The target is ferrous iron transport protein A.

Target sequence: MPLSMVEEGEPKTIVKVGGKEEVRKFLENLGFVDGTVVTVVSSLGGNMILKVKDSRVALGRDMASKIQVA

Starting minibinder sequence: SEEDKEILERFFAVAKEMAKDDEELRKVIEELEKSGSESPREIIEKFKEFVEKRGDEESKELKHVVDVFMFQLKLAEEDEQQ

Predicted structure:
């Protein structure tokens, strides 16, 4: 399930980070790695505020769609 | 470019939400939003410098926001090369 389709407040676990290599590496450096729990804090138009590894991070929906969760 | 302007608008929306309880950060964001002569990249870089100088917990989350939006600008610029 793409992270971009997850409802607010529901914790999910990252299964895969897809996309181009530079996008994958960027997301991994922010903490989006396999096995990490992520929660959608809020959705702001084309952006999502996410909680990951004790921090809030904002991603555009197109970048969030590269992150598969379960 | 139009994509860069959209990225900047999204940046301000997110930054304002995450800094809504911090009057100093809100004032800096509002001042940058009023700046009409600078490029989106220059504006976000100025915010980055301010956030890096503060170094507190709220600034750490905003640093991540800066990094994400700077990355989005980089991707948009690469698409314009074609």
């Amino acid at each position: 399930m793409p992270l971009s389709m997850v409802e607010e407040g529901e914790p999910k676990t990252i299964v895969k980070v897809g996309g181009k290599e530079e996008v994958r590496k960027f997301l991994e450096n922010l903490g989006f790695v396999d096995g990490t729990v992520v929660t959608v804090v809020s959705s702001l138009g084309g952006n999502m505020i996410l909680k990951v590894k004790d921090s809030r991070v904002a991603l555009g929906r197109d970048m969030a769609s590269k992150i598969q969760v379960a | 470019s139009e994509e860069d302007k959209e990225i900047l608008e999204r940046f301000f929306a997110v930054a304002k939400e995450m800094a809504k309880d911090d009057e100093e950060l809100r004032k800096v964001i509002e001042e940058l939003e009023k700046s009409g002569s600078e490029s989106p990249r220059e504006i976000i870089e100025k915010f980055k410098e301010f956030v890096e100088k503060r170094g507190d917990e709220e600034s750490k989350e905003l640093k991540h926001v800066v990094d994400v939006f700077m990355f989005q600008l980089k991707l948009a610029e690469e698409d314009e090369q074609q």

All structures and outcomes described here are computed predictions, and none comes from a binding measurement.

The first mutant carries Glu61→Tyr in helix 4 of the binder and ranks worse than the starting design, which remains the incumbent. Glu61 lies against the target's Arg56, forming a salt bridge with its side chain and a hydrogen bond to its backbone. Tyr61 cannot be placed with confidence, so its contacts are unknown, but losing the charge pair is a likely cost.

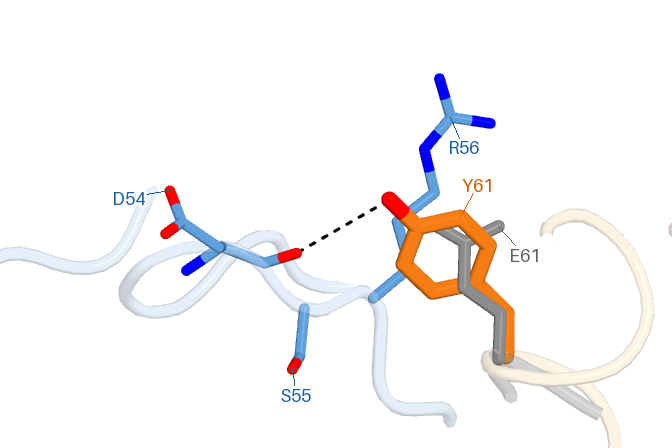
Glu61→Tyr is shown with the old side chain in gray, the new one in orange, and target residues Asp54, Ser55 and Arg56 in blue. Each close-up shows one of several predicted models, with close polar atoms joined by dashes; some don't hold up in repeat predictions, and the text doesn't count them.

Phe71→Met, also in helix 4, leaves the ranking about the same and is not kept. Phe71 rests against the target's Glu22, Val23, Phe26 and Met63, and methionine retains all of these except Val23. A flexible nonpolar side chain apparently covers this largely hydrophobic patch about as well as a ring.

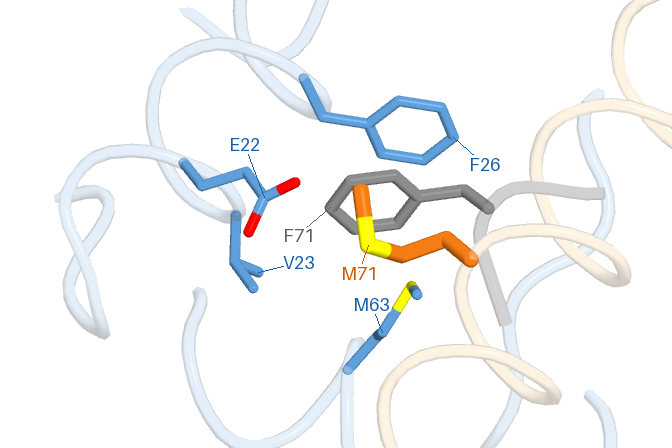
Phe71→Met is shown with target residues Glu22, Val23, Phe26 and Met63.

With Glu78→Tyr, near the end of helix 4, the mutant ranks worse. Glu78 sits close to the like charge of the target's Glu22, whereas Tyr78 has no stable contact with the target. Removing a repulsion might be expected to help, so the contacts do not explain this result.

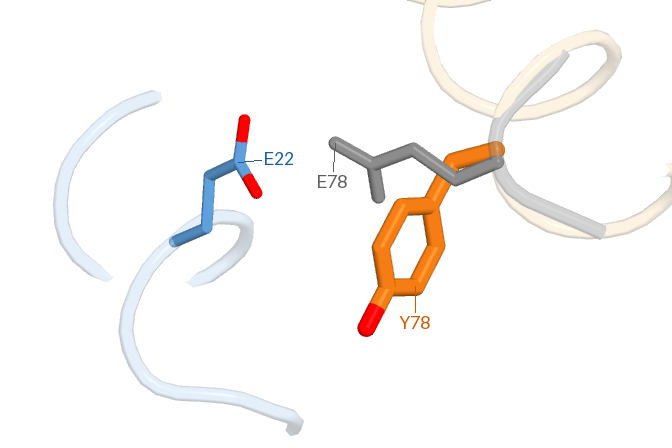
Glu78→Tyr is shown with the target's Glu22.

The helix 4 substitution Glu58→Leu ranks better, and this mutant becomes the incumbent. Glu58 makes no lasting contact with the target, and Leu58 only grazes the target's Arg56. So light a contact is a thin explanation; leucine's strong preference for helices may also contribute.

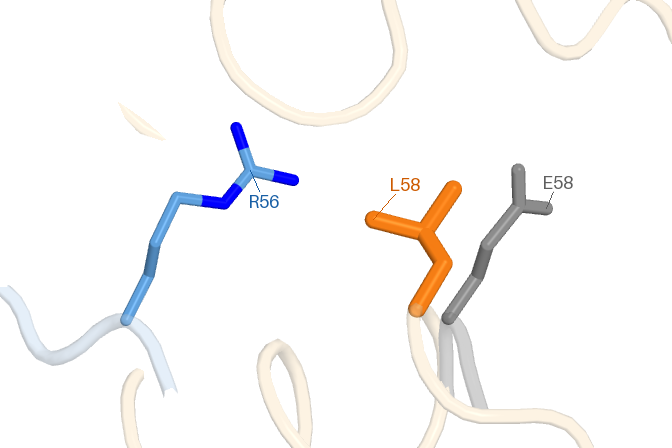
Glu58→Leu is shown with the target's Arg56.

Met18→Thr, in helix 1, ranks far worse than the new incumbent. Met18 lies against the target's Arg56, while the placement of Thr18 is uncertain. Threonine is short, branched near the backbone and less suited to helices, so it may both fall short of the arginine and unsettle helix 1.

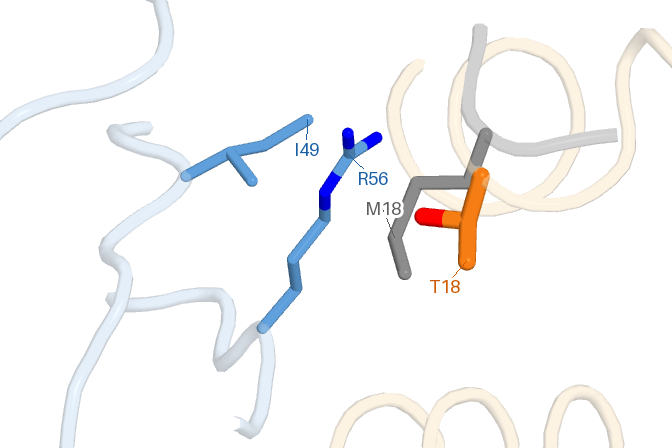
Met18→Thr is shown with target residues Ile49 and Arg56.

In a binder loop, Ser35→Met makes no appreciable difference to the ranking and is not carried forward. Neither side chain engages the target consistently, which probably accounts for the tolerance.

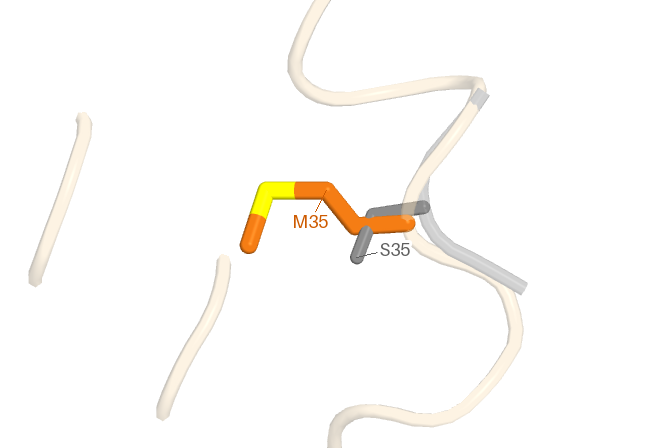
Ser35→Met is shown with no target residue near enough to draw.

Phe71→Met, now made on the Leu58 incumbent, ranks about level with it and is not adopted. Methionine again keeps the target's Glu22, Phe26 and Met63 and gives up Val23, while the binder's Asp67 settles against the target's Phe26. The repeat supports the view that position 71 does not have to be aromatic.

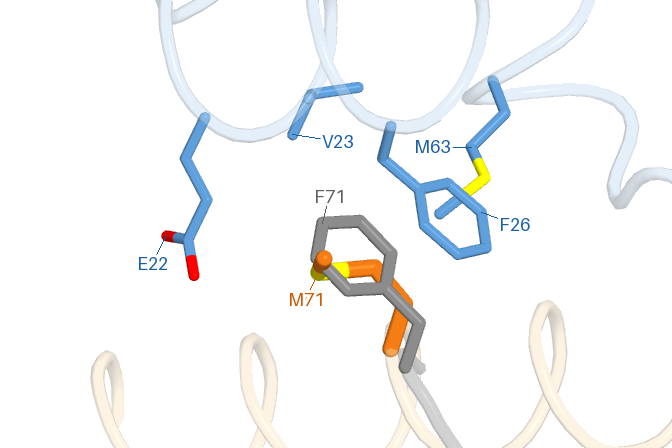
Phe71→Met is drawn among the target's Glu22, Val23, Phe26 and Met63.

A mutant combining Asp67→Asn and Leu75→Phe, both in helix 4, ranks worse. Residue 67 skims the target's Phe26 in either form. Leu75 lightly meets the target's Glu22, Val23 and Met63, but Phe75 keeps only a faint contact with Glu22. The ring may fit this site poorly, although its effect cannot be separated from the loss of charge at position 67.

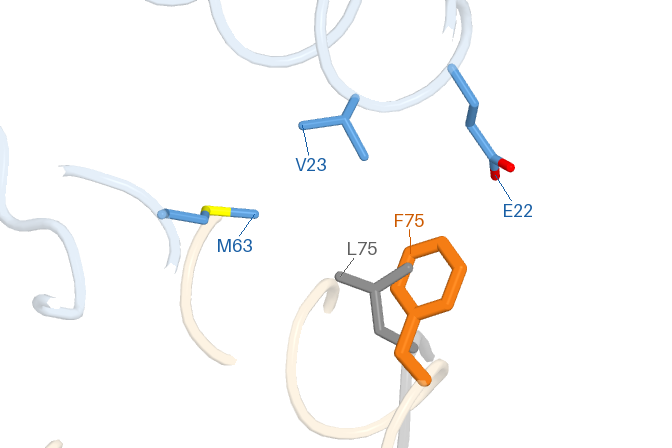
Leu75→Phe is shown with target residues Glu22, Val23 and Met63.

Val68→Trp, in helix 4, gives a far worse ranking. Val68 sits against the target's Phe26 and Leu59, and tryptophan extends these contacts to Ala58 and Met63. Elsewhere, the binder's His64 gains the target's Val57, but the binder's Phe71 loses the target's Met63. The bulky indole probably crowds a closely fitted site and displaces its neighbor, so touching more of the target need not be an advantage.

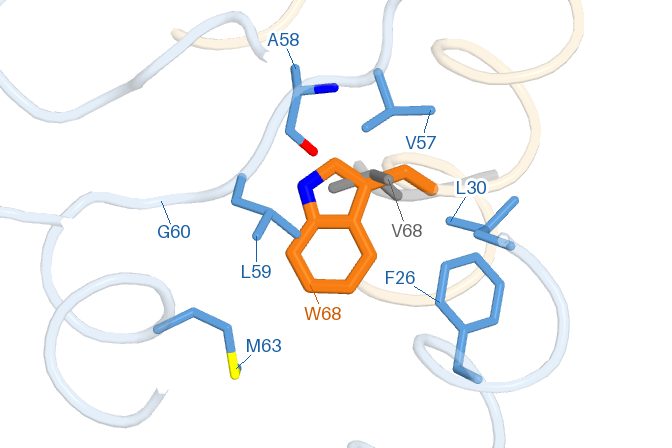
Val68→Trp is shown with target residues Phe26, Leu30, Val57, Ala58, Leu59, Gly60 and Met63.

The ranking is essentially unchanged by Gln72→Ser in helix 4, and the incumbent stands. Gln72 has only marginal contact with the target's Gly60, Asp62 and Met63, and serine brushes Met63 alone. The glutamine seems to contribute little that shortening it could remove.

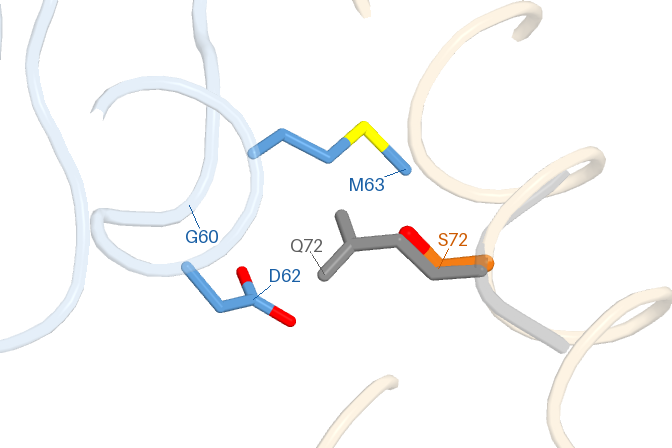
Gln72→Ser is shown with target residues Gly60, Asp62 and Met63.

At the same position, Gln72→Tyr ranks better and joins Leu58 in the incumbent. In place of glutamine's glancing contacts, Tyr72 hydrogen bonds to the target's Gly60 backbone and to Asp62, and lies against its Asp62 and Met63. The binder's Arg10 also gains a hydrogen bond to the target's Asn47. Tyrosine plausibly suits this mixed surface because it offers both a broad ring for packing and a hydroxyl for polar partners.

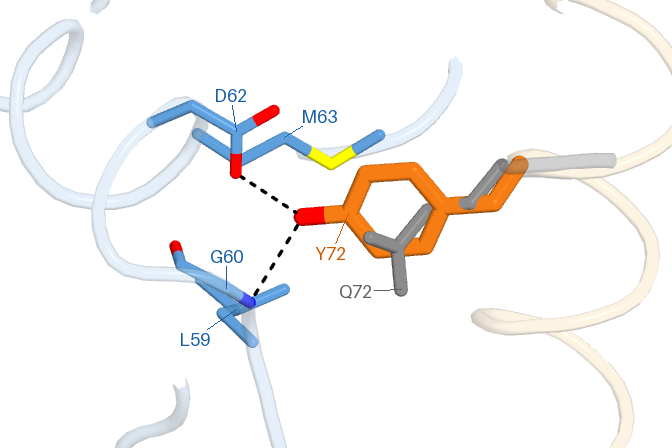
Gln72→Tyr is shown with target residues Leu59, Gly60, Asp62 and Met63.

Lys5→Gln, early in helix 1, ranks on a par with the incumbent and is not retained. Neither residue makes a persistent target contact, and the positive charge here appears dispensable.

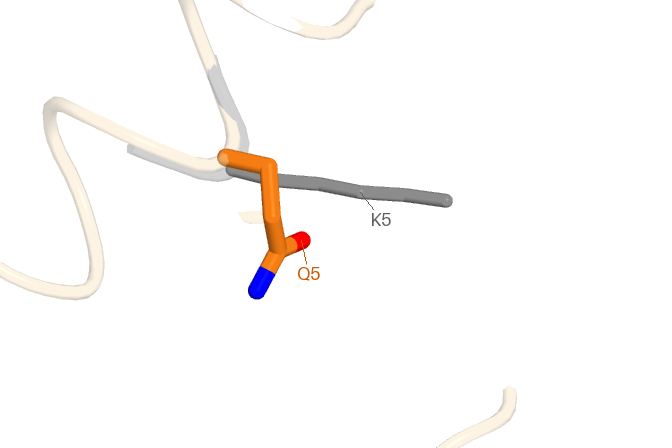
Lys5→Gln is shown with no target residue close enough to include.

When Glu61→Tyr is made on the incumbent carrying Leu58 and Tyr72, it ranks far worse. Tyr61 rests on the target's Ser55 and Arg56 but lacks glutamate's salt bridge and backbone hydrogen bond. The binder's Met18 also loses its contact with that arginine, although the binder's His64 gains a hydrogen bond to the target's Ser55. Both Tyr61 mutants suggest that ring packing cannot replace the carboxylate's polar interactions.

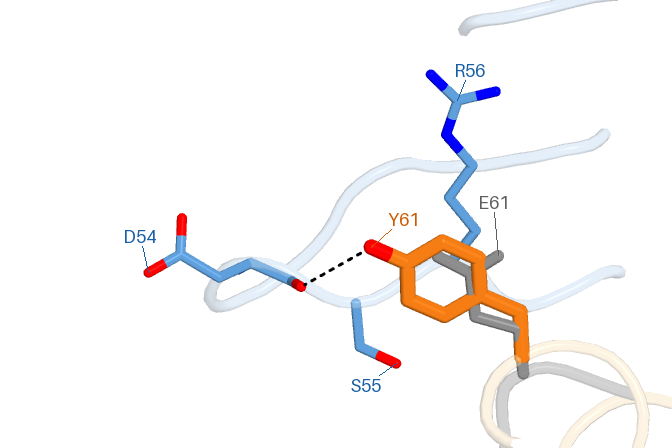
Glu61→Tyr is drawn beside the target's Asp54, Ser55 and Arg56.

The helix 4 mutant Ser59→Gly ranks about the same, so serine stays. Position 59 has no sustained target contact before or after. A hydrogen bond appears between the binder's Glu57 and the target's Ser55, without evident benefit.

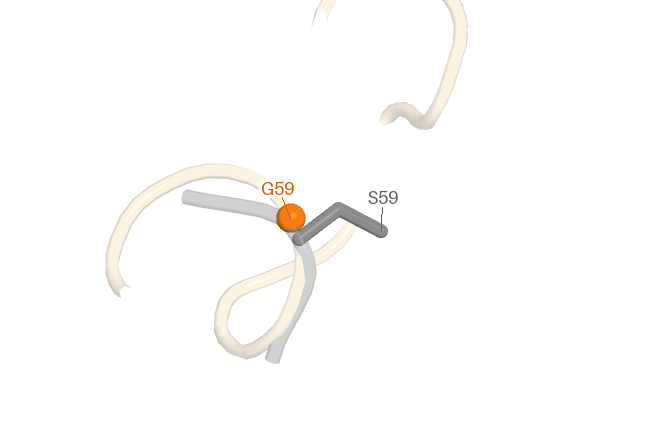
Ser59→Gly is shown with no target residue within drawing range.

Asp67→Ala, further along helix 4, has little effect on the ranking and is set aside. Aspartate and alanine each just reach the target's Phe26, which suggests that this carboxylate does little at the interface.

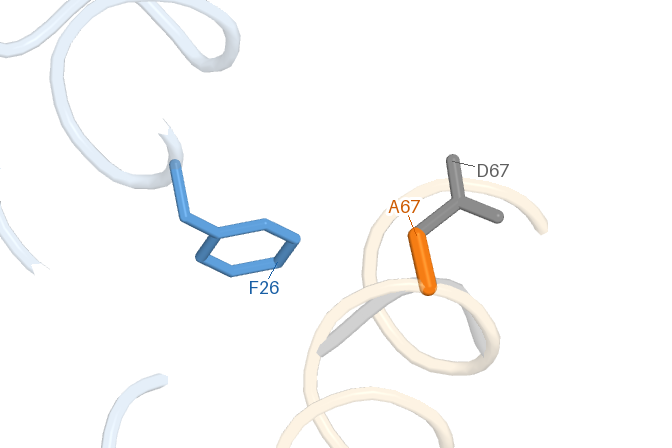
Asp67→Ala is shown with the target's Phe26.

Together, Arg10→Tyr in helix 1 and Tyr72→Glu in helix 4 rank worse. Arg10 has a hydrogen bond to the target's Asn47 and a salt bridge with its Asp62, whereas Tyr10 simply leans on the target's Gly46 and Asn47. Glu72 preserves the hydrogen bond to the target's Gly60 backbone and the contact with Met63, but no longer engages Asp62. The binder's Val14 picks up the target's Ile49. Depriving the target's Asp62 of its partners while placing an acid nearby is a plausible cause, but neither substitution is tested alone.

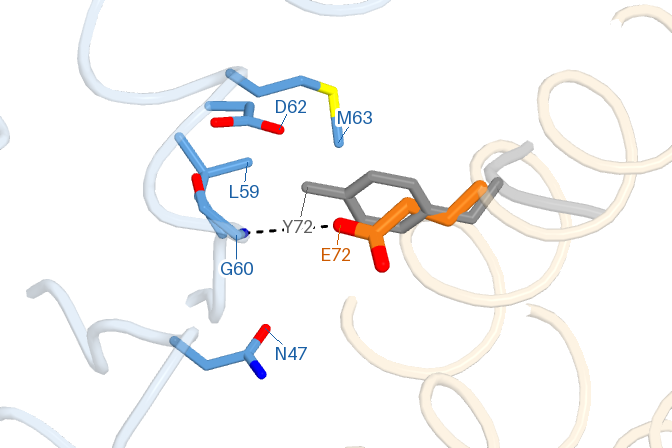
Tyr72→Glu is shown with target residues Asn47, Leu59, Gly60, Asp62 and Met63.

Pairing Glu17→Met in helix 1 with Phe69→His in helix 4 yields a mutant that ranks far worse. Met17 lies on the target's Leu44 and Ile49, just as Glu17 does. His69 lacks the slight contact that Phe69 has with the target's Asn47, and the binder's Tyr72 no longer packs against the target's Asp62. These modest changes hardly explain so large a drop. A more polar residue at 69 may disturb the binder's own packing, but either substitution could be responsible.

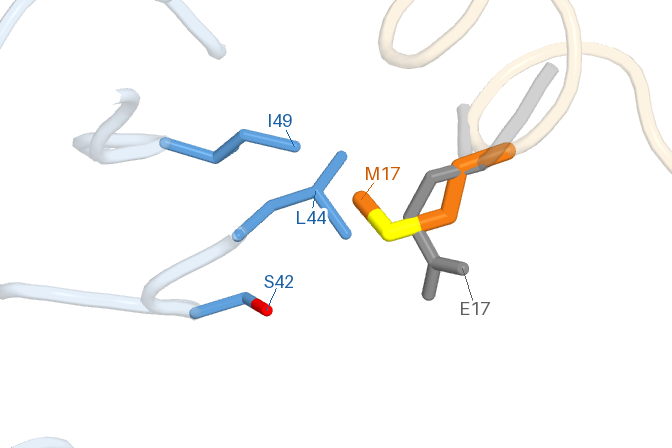
Glu17→Met is shown with target residues Ser42, Leu44 and Ile49.

The mutant with Ile29→Leu in helix 2 and Val68→Thr in helix 4 ranks better, and both substitutions pass into the incumbent. Residue 29 has no stable target contact in either form. Thr68 trades valine's contacts with the target's Phe26 and Leu59 for packing against its Ala58 and a hydrogen bond to that residue's backbone. The binder's Val14 shifts from the target's Ala58 to Ile49, and the binder's His64 gains the target's Val57. Threonine may fit because it keeps valine's compact shape while offering a hydroxyl to the target strand, though Leu29 could also contribute from within the binder.

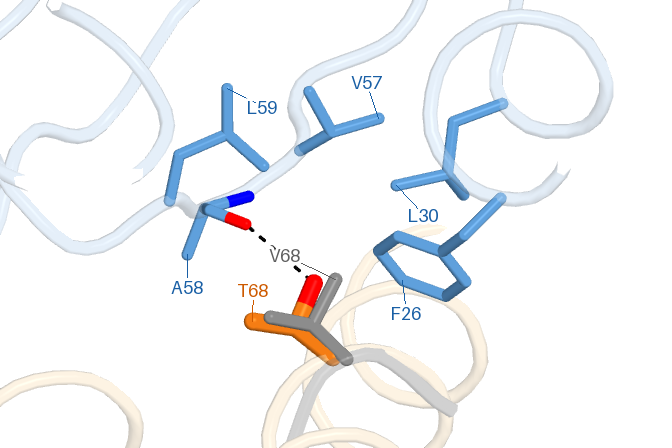
Val68→Thr is shown with target residues Phe26, Leu30, Val57, Ala58 and Leu59.

Glu6→Lys, a charge reversal in helix 1, ranks much as the incumbent does and is not kept. Neither side chain holds a contact with the target, so the sign of the charge seems to matter little here.

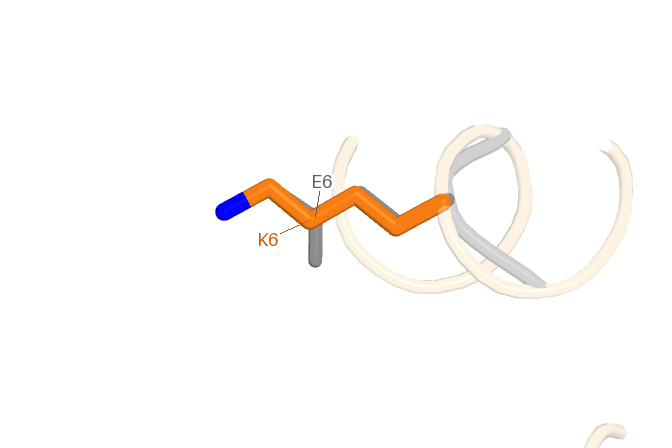
Glu6→Lys is shown with no target residue near enough to appear.

The best design overall carries Ile29→Leu, Glu58→Leu, Val68→Thr and Gln72→Tyr. It ranks far better than the starting design, and its interface is predicted with confidence.

Final sequence: SEEDKEILERFFAVAKEMAKDDEELRKVLEELEKSGSESPREIIEKFKEFVEKRGDELSKELKHVVDTFMFYLKLAEEDEQQ

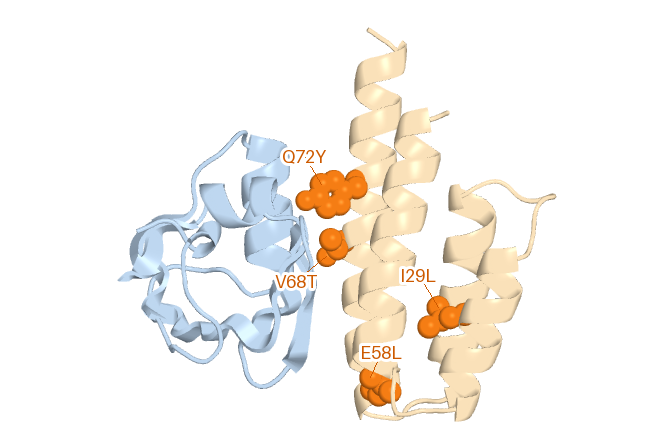
The whole final complex is shown with the target in pale blue, the binder in pale orange, and the side chains that differ from the start as orange spheres.

The predictions favor a binder whose helices 1 and 4 lie against the target's strands, with helix 4 also reaching the adjacent helical patch. Around the target's Arg56, they favor an acid at binder position 61 and a long nonpolar side chain at 18, with leucine preferred to glutamate at 58. Position 68 appears to need a compact residue, and threonine, favored in combination with Leu29, can hydrogen bond to the backbone of the target's Ala58. Position 71 accepts phenylalanine or methionine against the target's Phe26 and Met63. At 72, tyrosine is preferred, combining packing with hydrogen bonds to the target's Gly60 and Asp62.

In the final model, the binder's Arg10, Val14 and Glu17 cover the target's Leu44, Asn47 and Ile49. The binder's His64 meets the target's Leu30, Ser55 and Val57, and its Lys74 forms a salt bridge with the target's Glu22. None of these supporting positions is tested in isolation.

The predictions disfavor tyrosine at binder positions 61 and 78, threonine at 18 and tryptophan at 68. They also disfavor the pairs Asn67 with Phe75, Tyr10 with Glu72, and Met17 with His69, while the single substitutions at 5, 6, 35, 59 and 67 make little difference. Overall, they favor keeping polar partners for the target's Arg56, Asp62 and strand backbone, and matching side chain size to the space available.